# Side-chain swaps in a minibinder for a MarR family regulator

Our target is a DNA-binding MarR family transcriptional regulator from Nonomuraea.

Target sequence: METARLLTLAERQFTQRISTALTSVGGTVDQWRVLGLLADGQGHPMTQVAEHVILAAPTVTKIVDKLVSQGLVYRRVDDADRRRVLIYASARGKAALRRWETAVEGERARLEQEAGEDLAQLAEVLTRIVARLS

Starting binder: GEREKARIARVMKPKLNRLDQQLYIAEQDLEFARRQRASDAPEDAALVKRLAREYREFKRIYEAFIQ

The two are predicted to dock like this:
Amino acid sequence: METARLLTLAERQFTQRISTALTSVGGTVDQWRVLGLLADGQGHPMTQVAEHVILAAPTVTKIVDKLVSQGLVYRRVDDADRRRVLIYASARGKAALRRWETAVEGERARLEQEAGEDLAQLAEVLTRIVARLS
Amino acid sequence: GEREKARIARVMKPKLNRLDQQLYIAEQDLEFARRQRASDAPEDAALVKRLAREYREFKRIYEAFIQ
């Protein structure tokens, strides 16, 4: 099986495990990535959020709308530029992220136990490959 | 002098902006808690009251410096 297909399979399997862990605590992978950016407590425009999660703007808007409906993020018009809307994590959003990070770290620990030293060596090899291909 | 005022305003304005942001988020949290009839609404209300006081006091000091 070629290297590119192995990487795709591994990524899919890891993401599926992370997604299952997040679902058990009420989150999704996309929501987790958005809230991760907002955890600094600063306002982020939608373009920055979209760049961070590497998703098209309409998709990010839907994710943010869901987070707003759950009380996990808020929108605020930027007083400095009233054409611009900033996204903020709420207190509930920060608390949810802490719970989600705990679930993700728990699953990562299980993956490390299952894969042993191979996972650490894979990360080292991938880091070198990414640096060479940059 | 005018130069000193401008320097002080540049240092103080970021803190005023942070307090304004914190108050806004706290107000939104309180509004959400009331709509959901959550048991932590009194705690959210206390936080809003405290942040509103902090914001008003710092803003008063800031405005006195820049007139």

Every structure and binding change here is a computed prediction, not a measurement.

## Trial 1: glutamine 21 to methionine, aspartate 44 to glutamate

With methionine 21 and glutamate 44, predicted affinity falls far below that of the starting binder, our first reference. The binder's Gln21 hydrogen-bonds to the target's Gly41 backbone and Tyr88, while Asp44 has no steady contact. The variant cannot be placed reliably, and neither swap can be singled out.

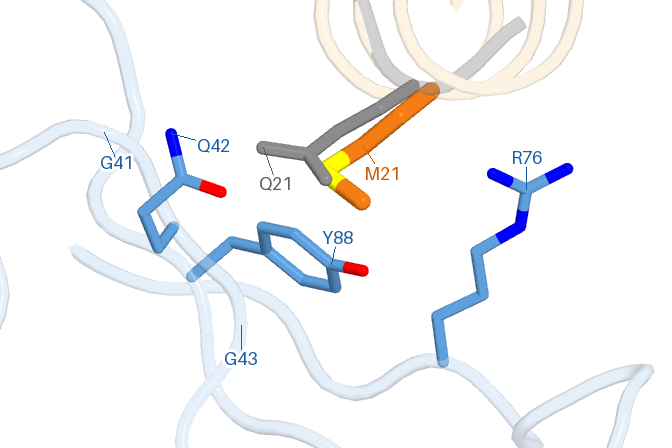
Glutamine 21 to methionine, overlaid on the reference pose (old side chain gray, new orange), with target Gly41, Gln42, Gly43, Arg76 and Tyr88 in blue. The close-ups each come from a single predicted structure, whose polar contacts are dashed; the description keeps to bonds found in a majority of the models.

## Trial 2: isoleucine 25 to threonine, aspartate 29 to leucine

The threonine 25, leucine 29 variant is predicted to bind far less strongly than the reference. The binder's Ile25 rests against target Tyr88, and its Asp29 hydrogen-bonds to target Tyr74 and the Ala91 backbone. Threonine offers less nonpolar surface and leucine's side chain cannot hydrogen-bond, so either could hurt.

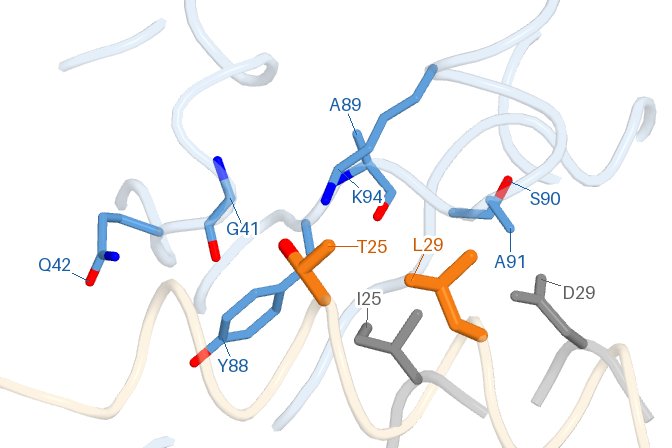
Isoleucine 25 to threonine and aspartate 29 to leucine, overlaid near target Tyr88, Ser90 and Ala91.

## Trial 3: glutamine 21 to methionine, tyrosine 24 to arginine

When methionine 21 and arginine 24 are introduced, the modelled complex is much weaker. The binder's Tyr24 lies against target Arg76 and hydrogen-bonds to the neighboring Arg75 backbone. Another arginine here may be repelled, although methionine could share the blame.

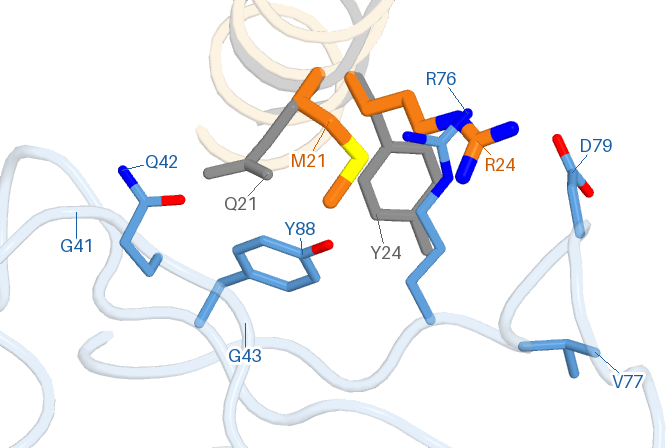
Glutamine 21 to methionine and tyrosine 24 to arginine, overlaid near target Gly41, Arg76 and Tyr88.

## Trial 4: phenylalanine 32 to tryptophan

The tryptophan 32 variant is predicted to be about as good a binder as the reference, which stays. The binder's Phe32 sits against target Gln70, Gly71 and Arg92. Tryptophan covers the same patch and reaches Ser69 too, without evident benefit.

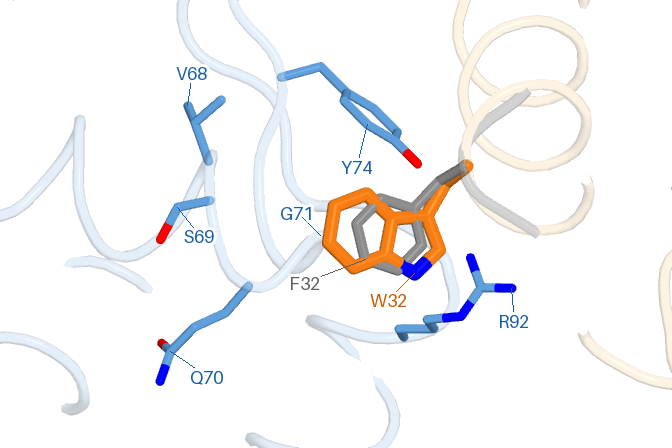
Phenylalanine 32 to tryptophan, beside target Ser69, Gln70, Gly71 and Arg92.

## Trial 5: phenylalanine 32 to serine

It seems from the prediction that the serine 32 variant binds far less strongly than the reference. With the ring gone from the target's Gln70, Gly71 and Arg92 patch, no dependable binding arrangement emerges. This lone swap suggests that the patch needs more surface than a small polar residue supplies.

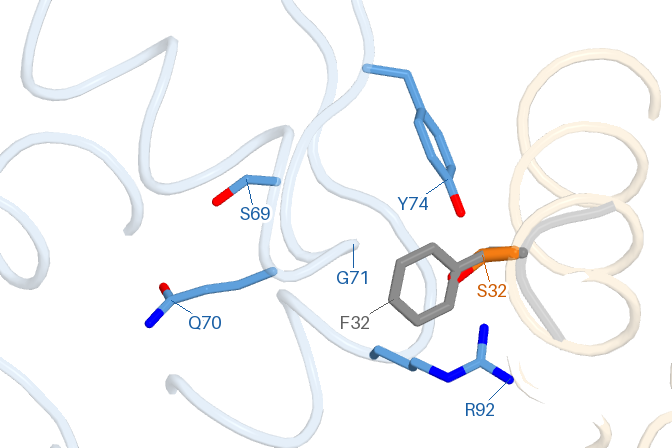
Phenylalanine 32 to serine, overlaid near target Gln70, Gly71 and Arg92.

## Trial 6: proline 14 to alanine, aspartate 20 to histidine

Computed binding with alanine 14 and histidine 20 is far worse than that of the reference. The binder's Pro14 makes no lasting contact, but Asp20 forms a salt bridge with target Arg76. Losing that charge pair is the likelier cause, though the swaps are not separated.

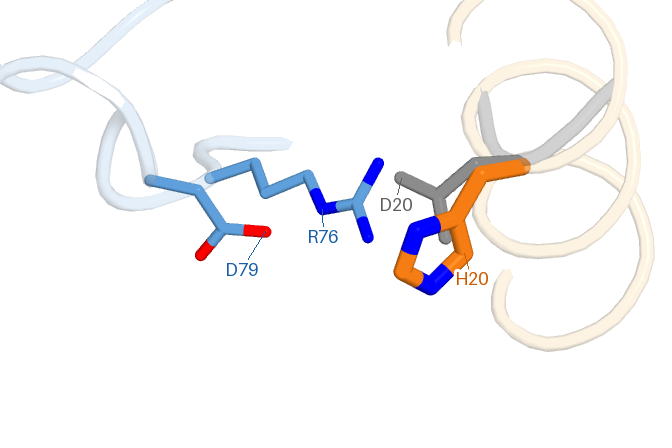
Aspartate 20 to histidine, overlaid near target Arg76 and Asp79.

## Trial 7: tyrosine 24 to phenylalanine

Predicted affinity with phenylalanine 24 is improved, and this variant becomes the reference. Without its hydroxyl, the ring loses the hydrogen bond to the target's Arg75 backbone, but stays on Arg76 and adds Tyr74. The binder's Gln21 also loses its hydrogen bond to target Tyr88. Ring packing apparently matters more here than those bonds.

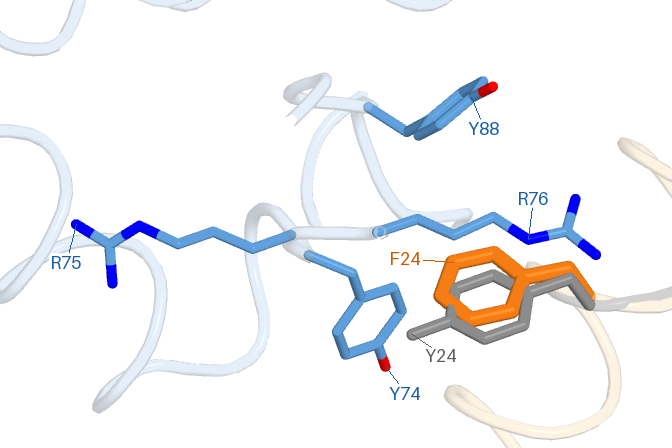
Tyrosine 24 to phenylalanine, among target Tyr74, Arg75, Arg76 and Tyr88.

## Trial 8: glutamine 21 to asparagine, phenylalanine 32 to asparagine

The variant with asparagine at both 21 and 32 is expected to bind less strongly than the reference. One swap shortens the side chain against target Tyr88, and the other removes the ring over target Gly71. The new placement is uncertain, but the serine 32 result makes the missing ring a plausible cause.

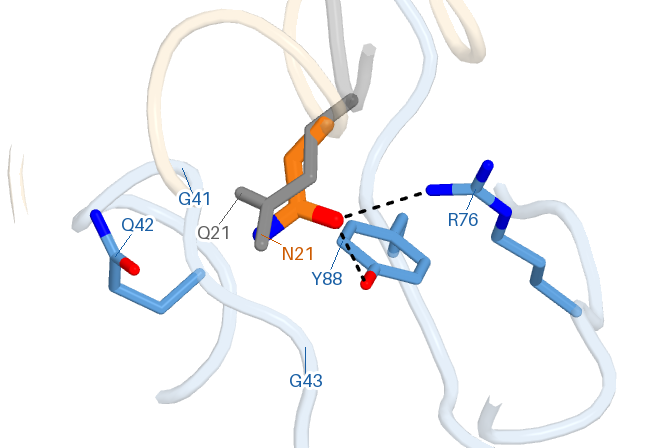
Glutamine 21 to asparagine, near target Gly41, Arg76 and Tyr88.

## Trial 9: phenylalanine 32 to glutamine, aspartate 44 to glutamate

When glutamine 32 and glutamate 44 go in, the predicted complex is far weaker. The binder's Asp44 only grazes target Arg92, whereas Phe32 packs against it. A flexible amide probably replaces that ring poorly, though glutamate may contribute.

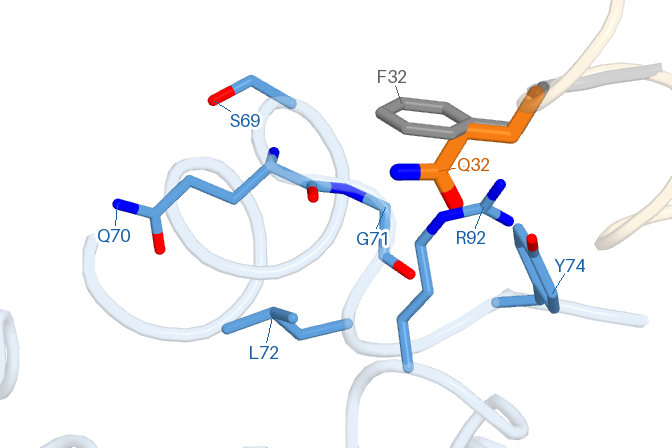
Phenylalanine 32 to glutamine, overlaid near target Gln70, Gly71 and Arg92.

## Trial 10: phenylalanine 24 to tyrosine, aspartate 40 to glutamate

The tyrosine 24, glutamate 40 variant is computed to be a far worse binder than the reference. Tyrosine reverses our earlier gain near target Tyr74. Asp40, in a binder loop, forms a salt bridge with target Arg92. Glutamate keeps the charge, but its extra length may add a cost.

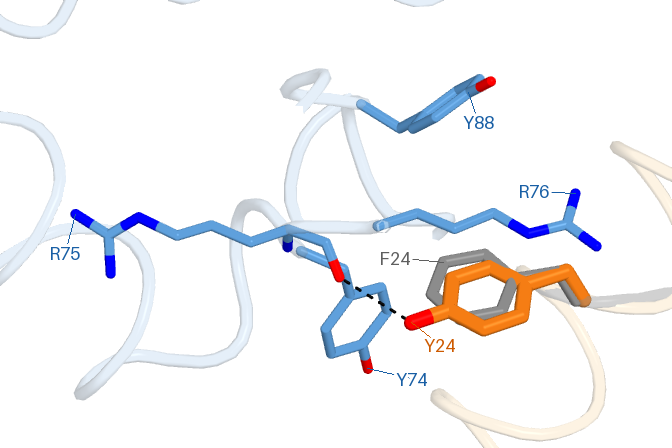
Phenylalanine 24 to tyrosine, among target Tyr74, Arg75, Arg76 and Tyr88.

## Trial 11: aspartate 20 to proline, aspartate 44 to asparagine

In the model, the proline 20, asparagine 44 variant seems to bind far less strongly than the reference. Proline removes the charge that pairs with target Arg76 and may distort the binder's first helix. That seems likelier to matter than Asp44's glancing contact with target Arg92.

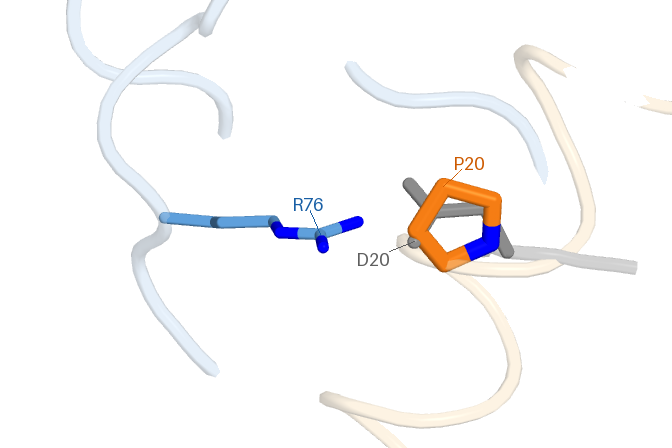
Aspartate 20 to proline, overlaid near target Arg76.

## Trial 12: glutamine 21 to serine, phenylalanine 32 to tryptophan

Predicted binding with serine 21 and tryptophan 32 is better than that of the reference, and both swaps carry forward. Each position keeps its packing partners. Elsewhere, the binder's Phe24 gains target Tyr88 and its Ile25 gains target Ser90. Binder Asp20 no longer sits close to the like-charged target Asp79, while binder Asp40 loses its salt bridge.

Tryptophan alone makes little difference in the starting design, so perhaps the smaller serine, or the combination, lets the helix settle more favorably.

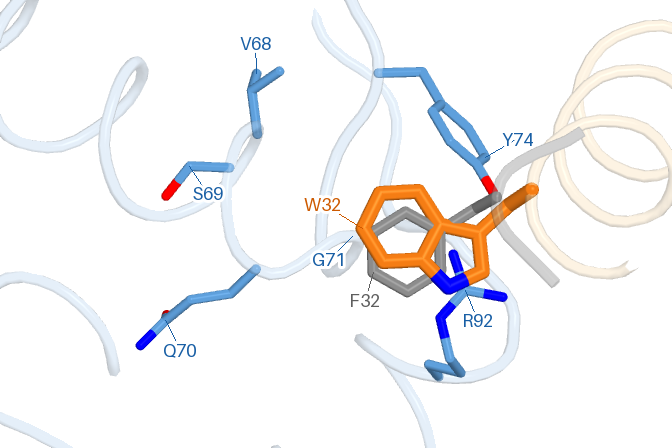
Phenylalanine 32 to tryptophan, beside target Gln70, Gly71 and Arg92.

## Trial 13: glutamine 28 to tyrosine

Predicted affinity with tyrosine 28 is severely compromised. The binder's Gln28 lies against target Tyr74 and makes a backbone hydrogen bond to it. A rigid ring may be too bulky here, but without a trustworthy placement that remains an inference.

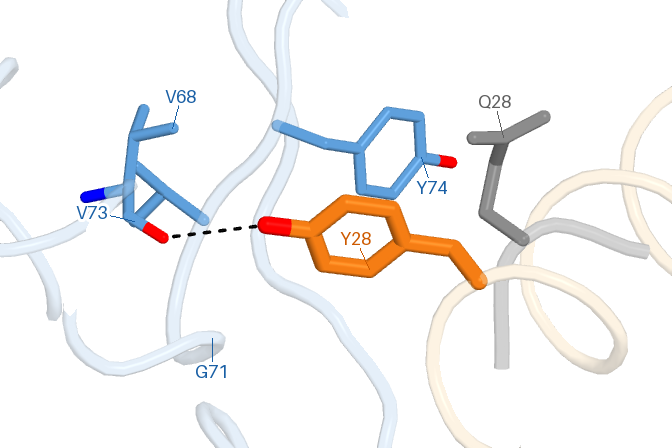
Glutamine 28 to tyrosine, near target Val68, Gly71, Val73 and Tyr74.

## Trial 14: arginine 18 to leucine, glutamine 28 to lysine

The leucine 18, lysine 28 variant is predicted to bind about as strongly as the reference, so neither swap is kept. Either residue at 18 only brushes target Gln42. Lysine, slender and flexible like glutamine, preserves the contacts with target Tyr74. Packing against target Ser90 and Gln70 is lost at no apparent cost.

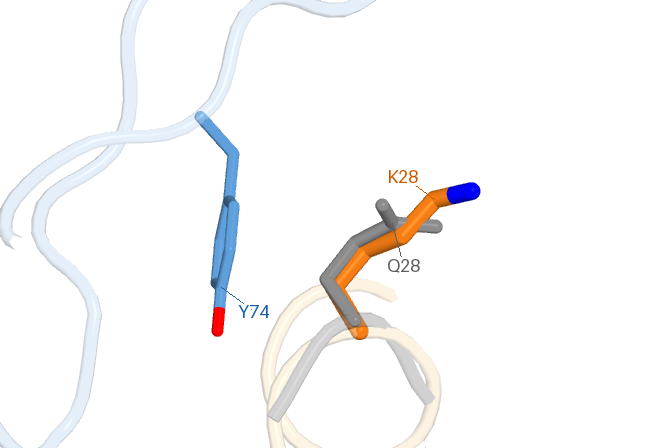
Glutamine 28 to lysine, beside target Tyr74.

## Trial 15: phenylalanine 24 to tryptophan, aspartate 44 to phenylalanine

When tryptophan 24 and phenylalanine 44 are introduced, the modelled complex is tighter, giving us a new reference. Tryptophan keeps target Tyr74, Arg76 and Tyr88 and adds Arg75. On the binder's second helix, Phe44 reaches target Ala91, where aspartate has no steady contact.

The binder's Ser21 also gains a hydrogen bond to target Tyr88, while its Ile25 leaves target Ser90. Broader aromatic packing probably helps, but we cannot credit either swap alone.

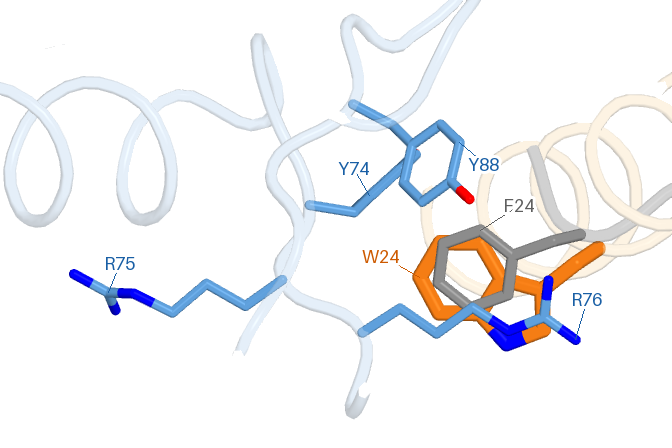
Phenylalanine 24 to tryptophan, among target Tyr74, Arg75, Arg76 and Tyr88.

## Trial 16: aspartate 20 to methionine, aspartate 40 to glutamate

The methionine 20, glutamate 40 variant is predicted to be a much worse binder than the reference. Uncharged methionine cannot keep the salt bridge to target Arg76. The binder's Asp40 now has no stable contact, which points toward position 20 without clearing glutamate.

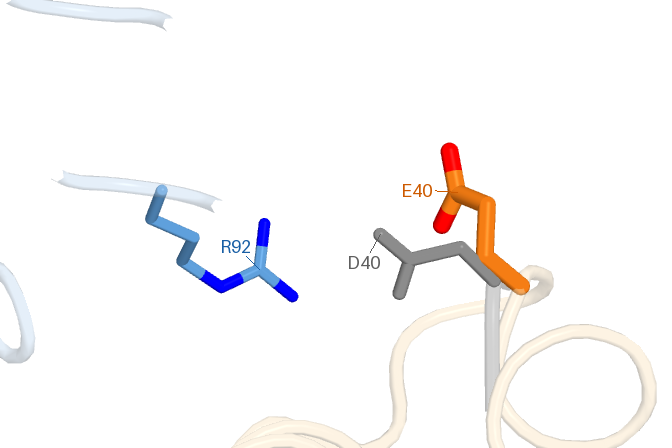
Aspartate 40 to glutamate, overlaid near target Arg92.

## Trial 17: serine 21 to valine

It seems from the prediction that the valine 21 variant binds about as strongly as the reference, so serine stays. Valine still rests on target Tyr88 but loses the hydrogen bond, and binder Asp20 again lies near target Asp79. That hydrogen bond looks dispensable.

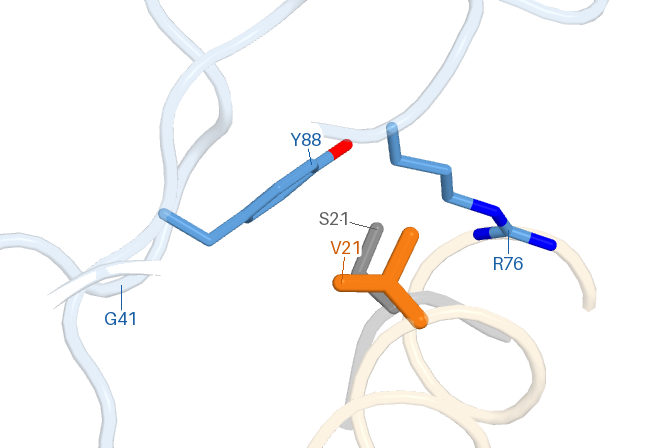
Serine 21 to valine, near target Gly41, Arg76 and Tyr88.

## Trial 18: aspartate 29 to asparagine, aspartate 40 to asparagine

Computed binding with asparagine at 29 and 40 is far worse than that of the reference. The binder's Asp29 packs against and hydrogen-bonds to target Tyr74 and Ala91, the latter through its backbone, while binder Asp40 lacks a steady partner. Asparagine is similar in size but trades an accepting oxygen for a donor group, which may disrupt the bonding at 29.

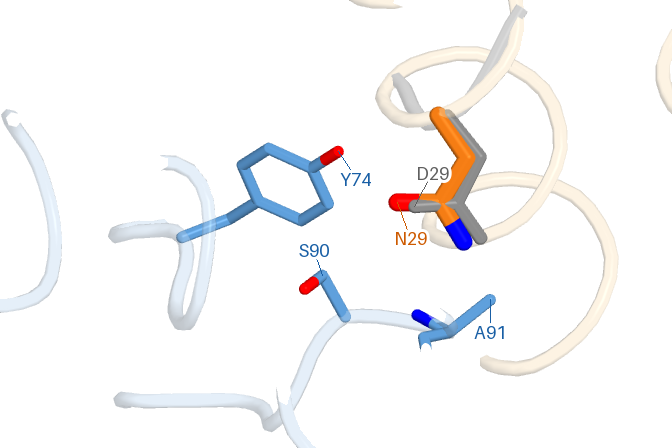
Aspartate 29 to asparagine, overlaid near target Tyr74, Ser90 and Ala91.

## Trial 19: lysine 13 to glutamine, aspartate 20 to histidine

Predicted affinity with glutamine 13 and histidine 20 is greatly reduced. Binder position 13 has no consistent contact before or after. At 20, the salt bridge to target Arg76 gives way to faint contact with Arg76 and Asp79, again suggesting that the charge pair matters.

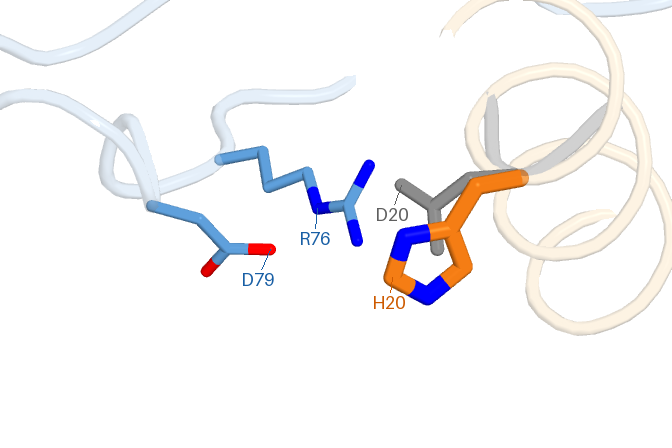
Aspartate 20 to histidine, beside target Arg76 and Asp79.

## The swaps carried forward

The best design is the trial 15 variant, predicted to bind far better than the start. Its net swaps are glutamine 21 to serine, tyrosine 24 to tryptophan, phenylalanine 32 to tryptophan and aspartate 44 to phenylalanine.

Final binder: GEREKARIARVMKPKLNRLDSQLWIAEQDLEWARRQRASDAPEFAALVKRLAREYREFKRIYEAFIQ

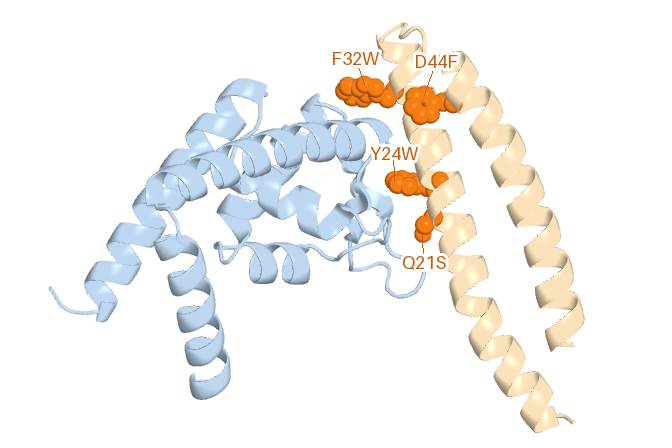
The whole final complex, with the target pale blue, the binder pale orange and side chains that differ from the start as orange spheres.

So what does this target want? The predictions favor a binder helix laid against the strands bearing target Tyr74, Arg76 and Tyr88. They favor aromatic side chains on the binder: phenylalanine or tryptophan at 24 over those strands, either ring at 32 over target Gly71 and Arg92, and possibly phenylalanine at 44 against target Ala91.

They also favor keeping the binder's Asp20 paired with target Arg76, its Asp29 bonded to target Tyr74 and Ala91, and its Ile25 against target Tyr88, although that evidence comes from paired swaps. Position 21 accepts a small serine or valine, and 28 a flexible glutamine or lysine.

The clearest choices to avoid are serine at 32 and tyrosine at 28. The predictions also disfavor the variants that put an amide at 32, arginine at 24, methionine at 21 or glutamate at 40 or 44, and every one that removes the negative charge at 20 or 29.